A nanobody against a DUF736 domain-containing protein

An aspartate, set between a proline and a phenylalanine in a loop, is the landmark of this site on our target, a DUF736 domain-containing protein from Sphingopyxis. The binder is a nanobody (VHH). All structures and binding effects here are computed, not measured.

Target sequence: MIIGTLTGSASHGFSGMIETVAYQAHITLESLPDFGGEDDPDWRILVGNPANEAEIGAGWNRTLAGHPYIEIMIDDPGLPAPLYAHLTQRLPDKRKYSIRWIRGDDGE

Starting nanobody: EVQLVESGGGLVQAGESLRLSCAASGSLYDVAENGWYRQPPGKQREGVAAIMNNGATYYAESVKGRFAISKANAKNTVYLQMNSLRPEDTAVYYCKVRDGFLDYWGQGTQVTVSS

Predicted structure:
Amino acid sequence: MIIGTLTGSASHGFSGMIETVAYQAHITLESLPDFGGEDDPDWRILVGNPANEAEIGAGWNRTLAGHPYIEIMIDDPGLPAPLYAHLTQRLPDKRKYSIRWIRGDDGE
Amino acid sequence: EVQLVESGGGLVQAGESLRLSCAASGSLYDVAENGWYRQPPGKQREGVAAIMNNGATYYAESVKGRFAISKANAKNTVYLQMNSLRPEDTAVYYCKVRDGFLDYWGQGTQVTVSS
Repeated sequence: MIIGTLTGSASHGFSGMIETVAYQAHITLESLPDFGGEDDPDWRILVGNPANEAEIGAGWNRTLAGHPYIEIMIDDPGLPAPLYAHLTQRLPDKRKYSIRWIRGDDGE
Repeated sequence: EVQLVESGGGLVQAGESLRLSCAASGSLYDVAENGWYRQPPGKQREGVAAIMNNGATYYAESVKGRFAISKANAKNTVYLQMNSLRPEDTAVYYCKVRDGFLDYWGQGTQVTVSS
């Protein structure tokens, strides 16, 4: 299920909208430095403007069958459970990424 | 094909300075991060400094105030200025470039700081 669209690149980061019935926000993915932690996130996810930003999640660069994507997790006190999604490039516009919601395992 | 070549390592006395350079060859298209890492003798490789595409810099706590990372985009070269060197800074220093979602590493340059 597509719940939004982001625009950007690895070098500039990403920004755009998540739009669900319960959650509508302009989010930004900001690249984090790789300081050698094995499962450290590659991205932090922010909501709000630069003067009053809030961190709401993290992202990890992944590859499936040679295709890169970003796995994101949004975890906010207003959510009943963490929201997981995959960011995948939507050609022909190389800067356009779809936010695809991933339903969690109900056994958690 | 991207290749990274470090230079500027060597043997120095405690308190002295060194400047490392990392020159990239080949075609880079979407550089997100340039970084410096080090591997001390008998220890795991650790991050030292990073410079992001927007110019933001990050440093390991042990080097803050002594080391400075910079980038010359016109030369495809990243520098690490290392001041007030200590024996514990002895390591092989590696540069890294993240281009798109791929990481490229140099072969390393030895820095030895004698007391």

That aspartate is target D34. At the start it forms salt bridges with K96 and R98 in CDR3, the nanobody's third binding loop. CDR1 reaches target A10 and S11, while CDR2 lies along target S31 to P33. Each variant is built on the best design so far, called the template, and compared with it.

1. Engineered into the starting template, D30N/Y58K is predicted to loosen binding greatly. Binder D30 hydrogen-bonds to target A10 and S11, and binder Y58 rests on target P33. The substitutions remove a negative charge and trade a ring for a flexible cation. No reliable complex emerges, so neither can be singled out.

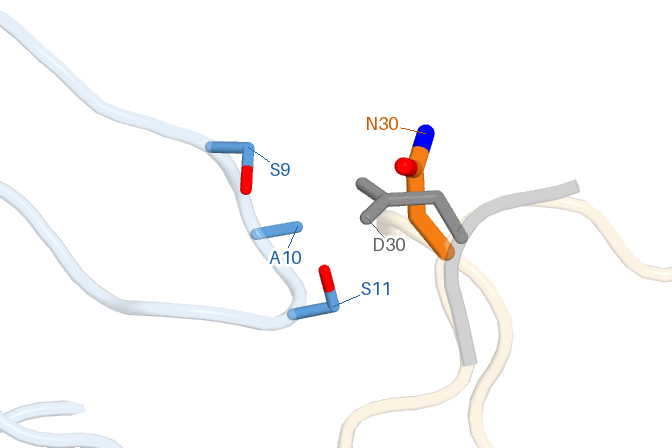
D30N near target S9, A10 and S11, with the old side chain gray, the new one orange and target residues blue. These views use one predicted model apiece and draw its polar contacts as dashes; only those that persist from model to model count as bonds in the text.

2. In the V31L/R98N variant, the binder's predicted hold is much weaker. Binder V31 only grazes target S11, whereas R98 forms salt bridges with target D34 and D42. The variant's placement is uncertain, but a short, neutral asparagine cannot replace that charge pairing, making it the likelier cause.

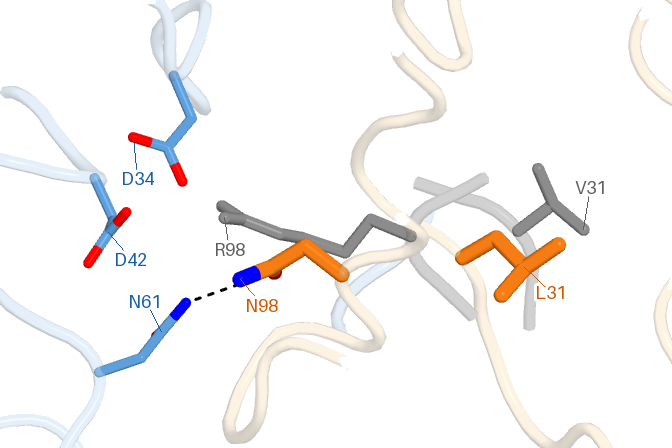
R98N and V31L, with target D34, D42 and N61.

3. Variant A32L/N53I is computed to bind far more loosely than the template. Binder A32 sits against target A10, and N53 hydrogen-bonds to the backbone of target S11. Leucine may crowd the interface and isoleucine lacks a polar side chain, but there is no dependable structure to check either idea.

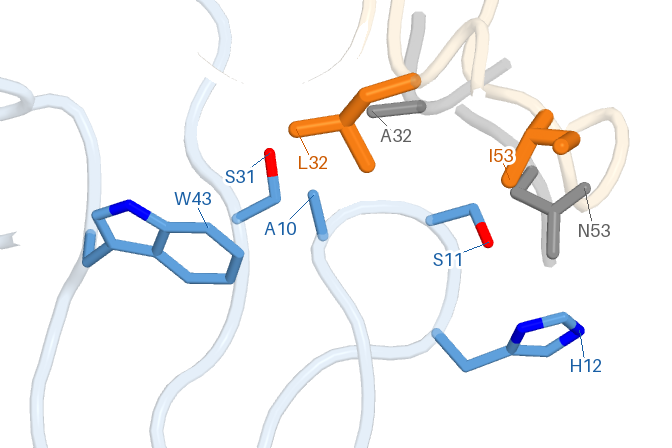
A32L and N53I, with target A10, S11, H12 and S31.

4. The N53F/Y59N variant's predicted grip is tighter than before. In CDR2, F53 gives up the hydrogen bond to target S11 and lies against S11 and H12, while position 59 still only brushes target F35. Ring packing against histidine plausibly explains the gain, though it is not tested alone. Both substitutions enter the template.

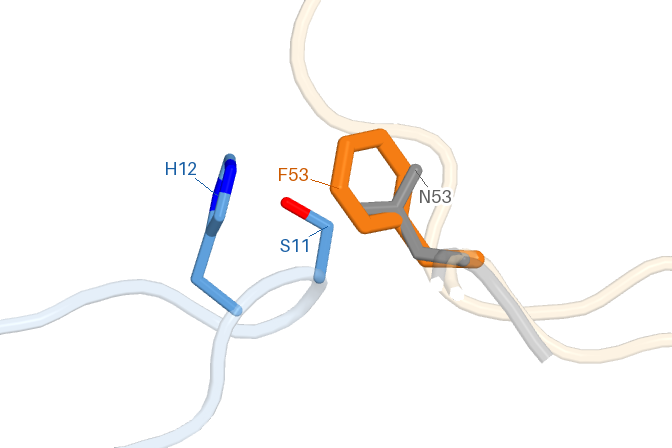
N53F beside target S11 and H12.

5. Introduced into this new template, D30Q/R98H sharply weakens modelled binding. Binder Q30 hydrogen-bonds to target H12 instead of A10 and S11. H98, shorter than arginine and mostly neutral, loses the salt bridges, and binder E33 lets go of target D34. The new bonding apparently cannot compensate.

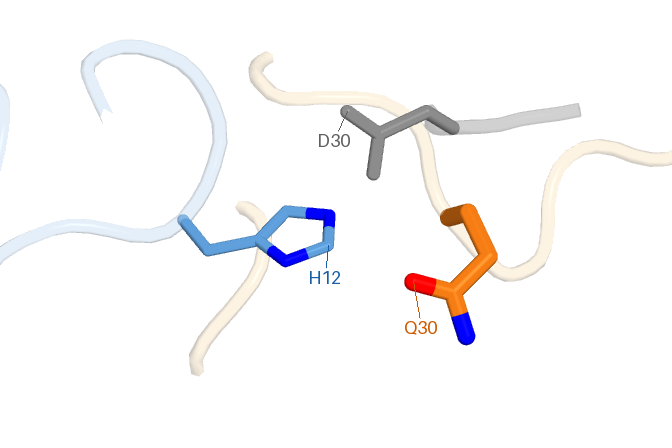
D30Q near target H12, with the old binder laid onto the new pose.

6. With V31S/R98H, the binder's hold is expected to be much weaker. Position 31 remains marginal, but H98 again fails to engage target D34 and D42, and binder D30 loses its hydrogen bonds. The same result with a different partner strengthens the case for arginine at 98.

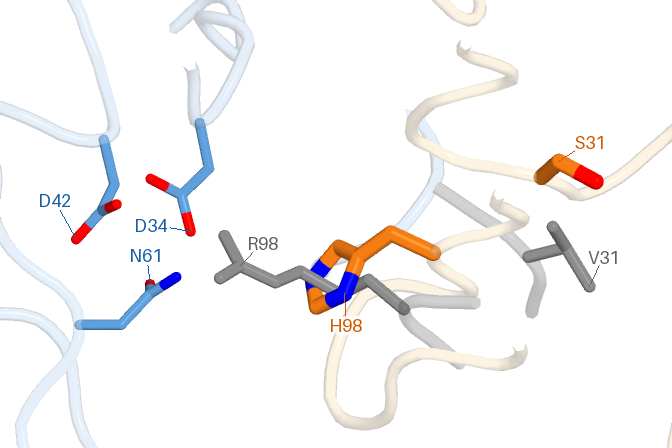
R98H and V31S, with target D34, D42 and N61.

7. Variant F53N/Y58F is predicted to be looser than the template. Binder N53 regains its hydrogen bond to target S11 but leaves H12, while F58 keeps tyrosine's packing on target P33 and F35. This suggests the ring at 53 outweighs the hydrogen bond, although the missing hydroxyl at 58 may contribute.

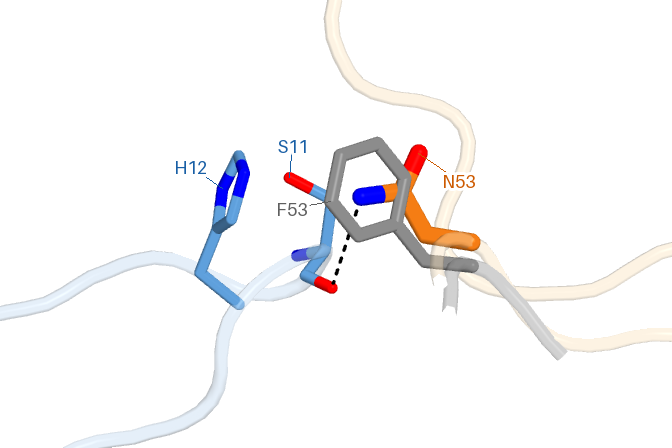
F53N beside target S11 and H12.

8. The Y58G/R98D variant's computed grip is far looser than before, and no trustworthy arrangement of the complex is found. Glycine removes the ring that covers target P33 and F35. Aspartate puts a negative charge where target D34 and D42 would probably repel it.

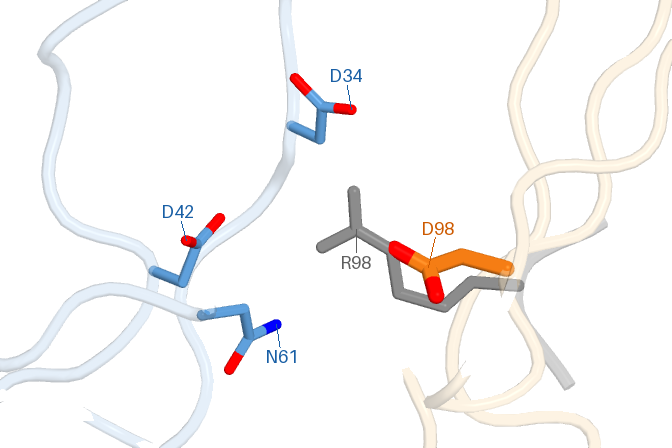
R98D near target D34, D42 and N61, with the variant laid onto the earlier design's pose.

9. Built into the template, E33Q/N54S tightens predicted binding. In CDR1, Q33 keeps the hydrogen bond to the backbone of target D34 and adds one to that of L32. An amide can donate as well as accept, which may explain its advantage over glutamate. Position 54 makes no lasting contact either way. Binder D30 loses its earlier hydrogen bonds, but its backbone and that of G100 now bond to target S11. Both substitutions are kept.

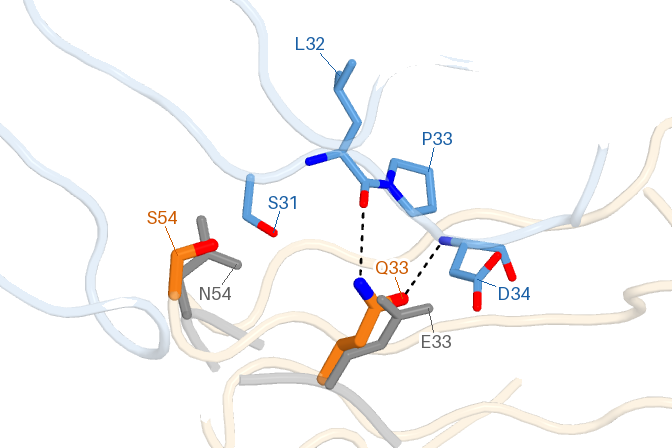
E33Q and N54S, with target S31, L32, P33 and D34.

10. In the Q33N/Y58F variant, the modelled hold is weaker. Binder F58 still covers target P33 and F35, but N33 merely skims target S31 and L32. Asparagine offers the same amide one carbon shorter, so reach seems to matter as well as chemistry.

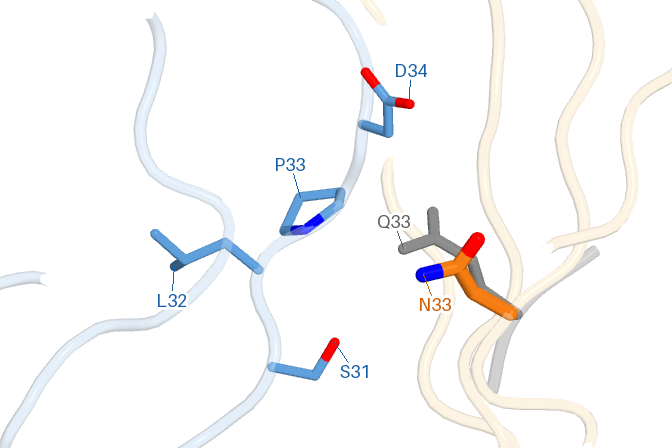
Q33N beside target S31, L32, P33 and D34.

11. Variant A32R/A50Q is expected to bind far more loosely than the template. Binder R32 adds a hydrogen bond to target S31, and Q50 adds one to the backbone of target D34. However, binder G100 loses target S11 and F101 loses target A10. The larger side chains may gain their own contacts by displacing CDR3.

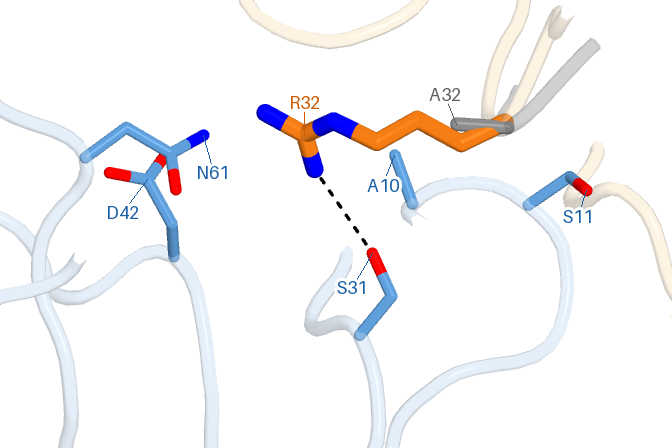
A32R among target A10, S11, S31, D42 and N61.

12. The A32L/Q33E variant's predicted grip is much looser than before. Leucine enlarges the small residue touching target S11, and glutamate removes the donor for the backbone of target L32. The complex cannot be modelled reliably, so crowding and lost bonding remain inferences.

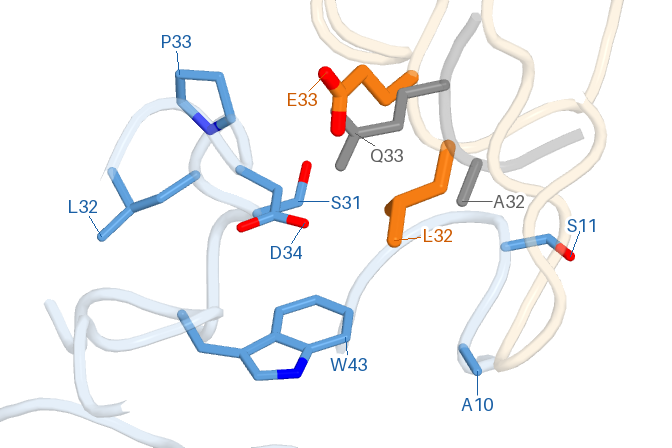
A32L and Q33E, with target A10, S11 and S31 to D34.

13. Engineered into the template, Q33E/F101Y loosens computed binding. In CDR3, Y101 keeps phenylalanine's contacts with target A10, N61, P68 and I70 and adds a hydrogen bond to target Y97. Binder E33 loses the bond to target L32, the more visible cost, though tyrosine may carry its own.

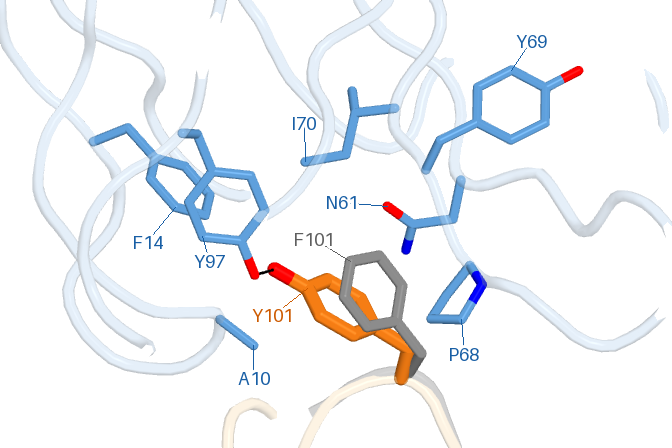
F101Y among target A10, N61, P68, I70 and Y97.

14. With Q33E/F53N, the binder's predicted hold is far weaker. Both positions revert to their starting residues. Binder E33 loses target L32 and G100 loses target S11. Binder N53 touches and hydrogen-bonds to target H12, yet that does not appear to make up for the missing ring and glutamine.

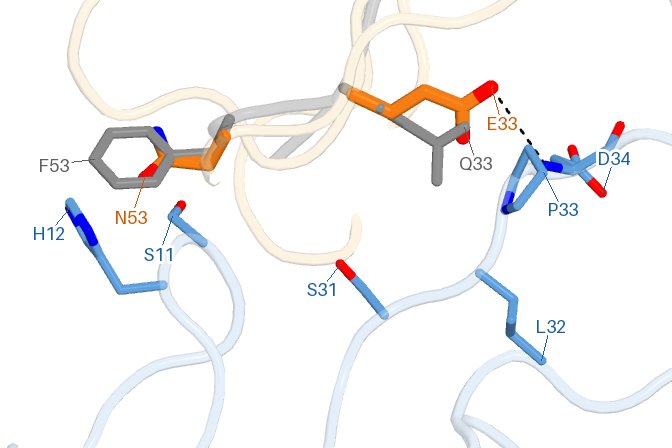
Q33E and F53N, with target S11, H12 and S31 to D34.

15. Variant Q33N/F101S is modelled as far looser than the template. Binder N33 again falls short of bonding to the target backbone. S101 keeps only target N61, leaving A10, P68 and I70, a largely nonpolar patch that serine is probably too small to cover.

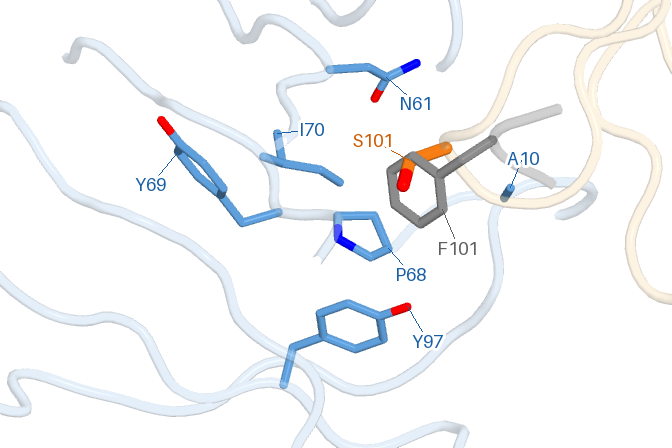
F101S among target A10, N61, P68 and I70.

16. The Y29S/L102D variant's grip is predicted to be tighter than before. Neither position, in CDR1 and CDR3 respectively, steadily touches the target before or after, so direct contacts do not explain the gain. Elsewhere, binder A50 shifts from target F35 to P33, while F35 gains packing from framework Y37 and a backbone hydrogen bond with framework G47. The binder may be seated differently. Both substitutions join the template.

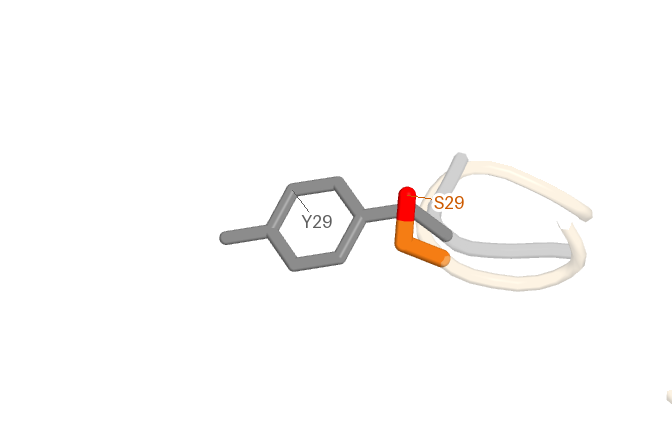
Y29S, with no target residue close enough to be drawn.

17. Added to that template, F53Q/F101I greatly weakens predicted binding. Binder Q53 touches target S11 and hydrogen-bonds to H12, while I101 keeps target N61 and P68 but loses A10 and I70. Hydrophobicity alone seems insufficient at 101, although both rings are removed together.

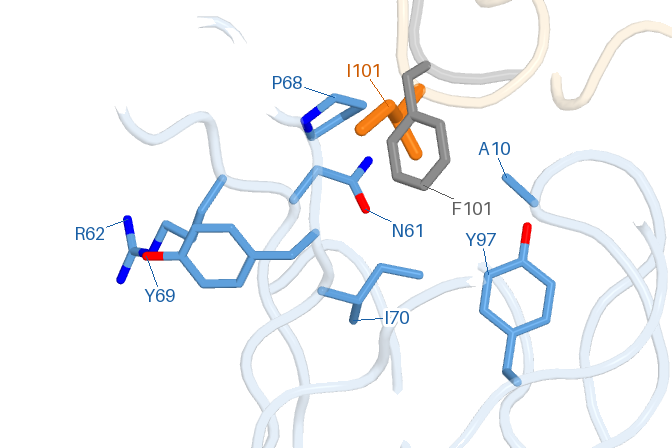
F101I among target A10, N61, P68 and I70.

The best design overall is variant 16, which carries Y29S/E33Q/N53F/N54S/Y59N/L102D. It is predicted to bind far better than the start, with a confidently modelled interface.

Final sequence: EVQLVESGGGLVQAGESLRLSCAASGSLSDVAQNGWYRQPPGKQREGVAAIMFSGATYNAESVKGRFAISKANAKNTVYLQMNSLRPEDTAVYYCKVRDGFDDYWGQGTQVTVSS

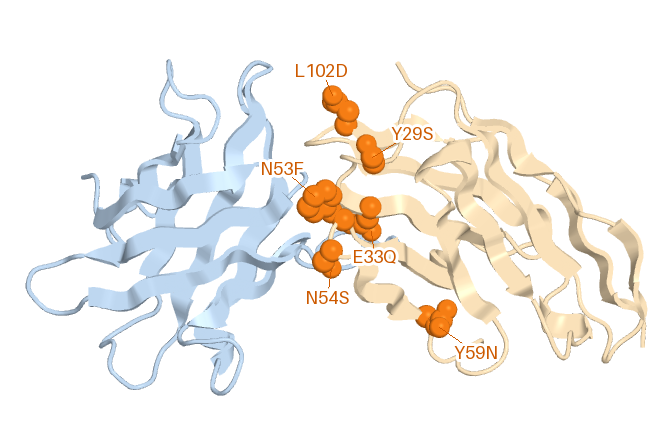
The final complex, with the target pale blue, the binder pale orange and side chains that differ from the start as orange spheres.

What does this target want? The predictions favor positive charge facing its acidic residues: binder K96 at target D34, and R98 at D34 and D42. Along the same target loop they favor glutamine at binder 33, long enough to bond with the backbone of L32 and D34, supported by packing from binder Y37, M52 and Y58. They also favor phenylalanine at binder 53, against target H12, and at 101, over target A10, N61, P68 and I70. Binder S29, S54, N59 and D102 accompany gains, but their separate contributions are unknown.

The predictions argue against neutral or acidic residues at binder 98, glutamate or asparagine at 33, loss of the rings at 53, 58 or 101, and bulk at 32 and perhaps 50. Because every substitution comes paired with another, these preferences are firmest where they recur with different partners, as at 32, 33 and 98.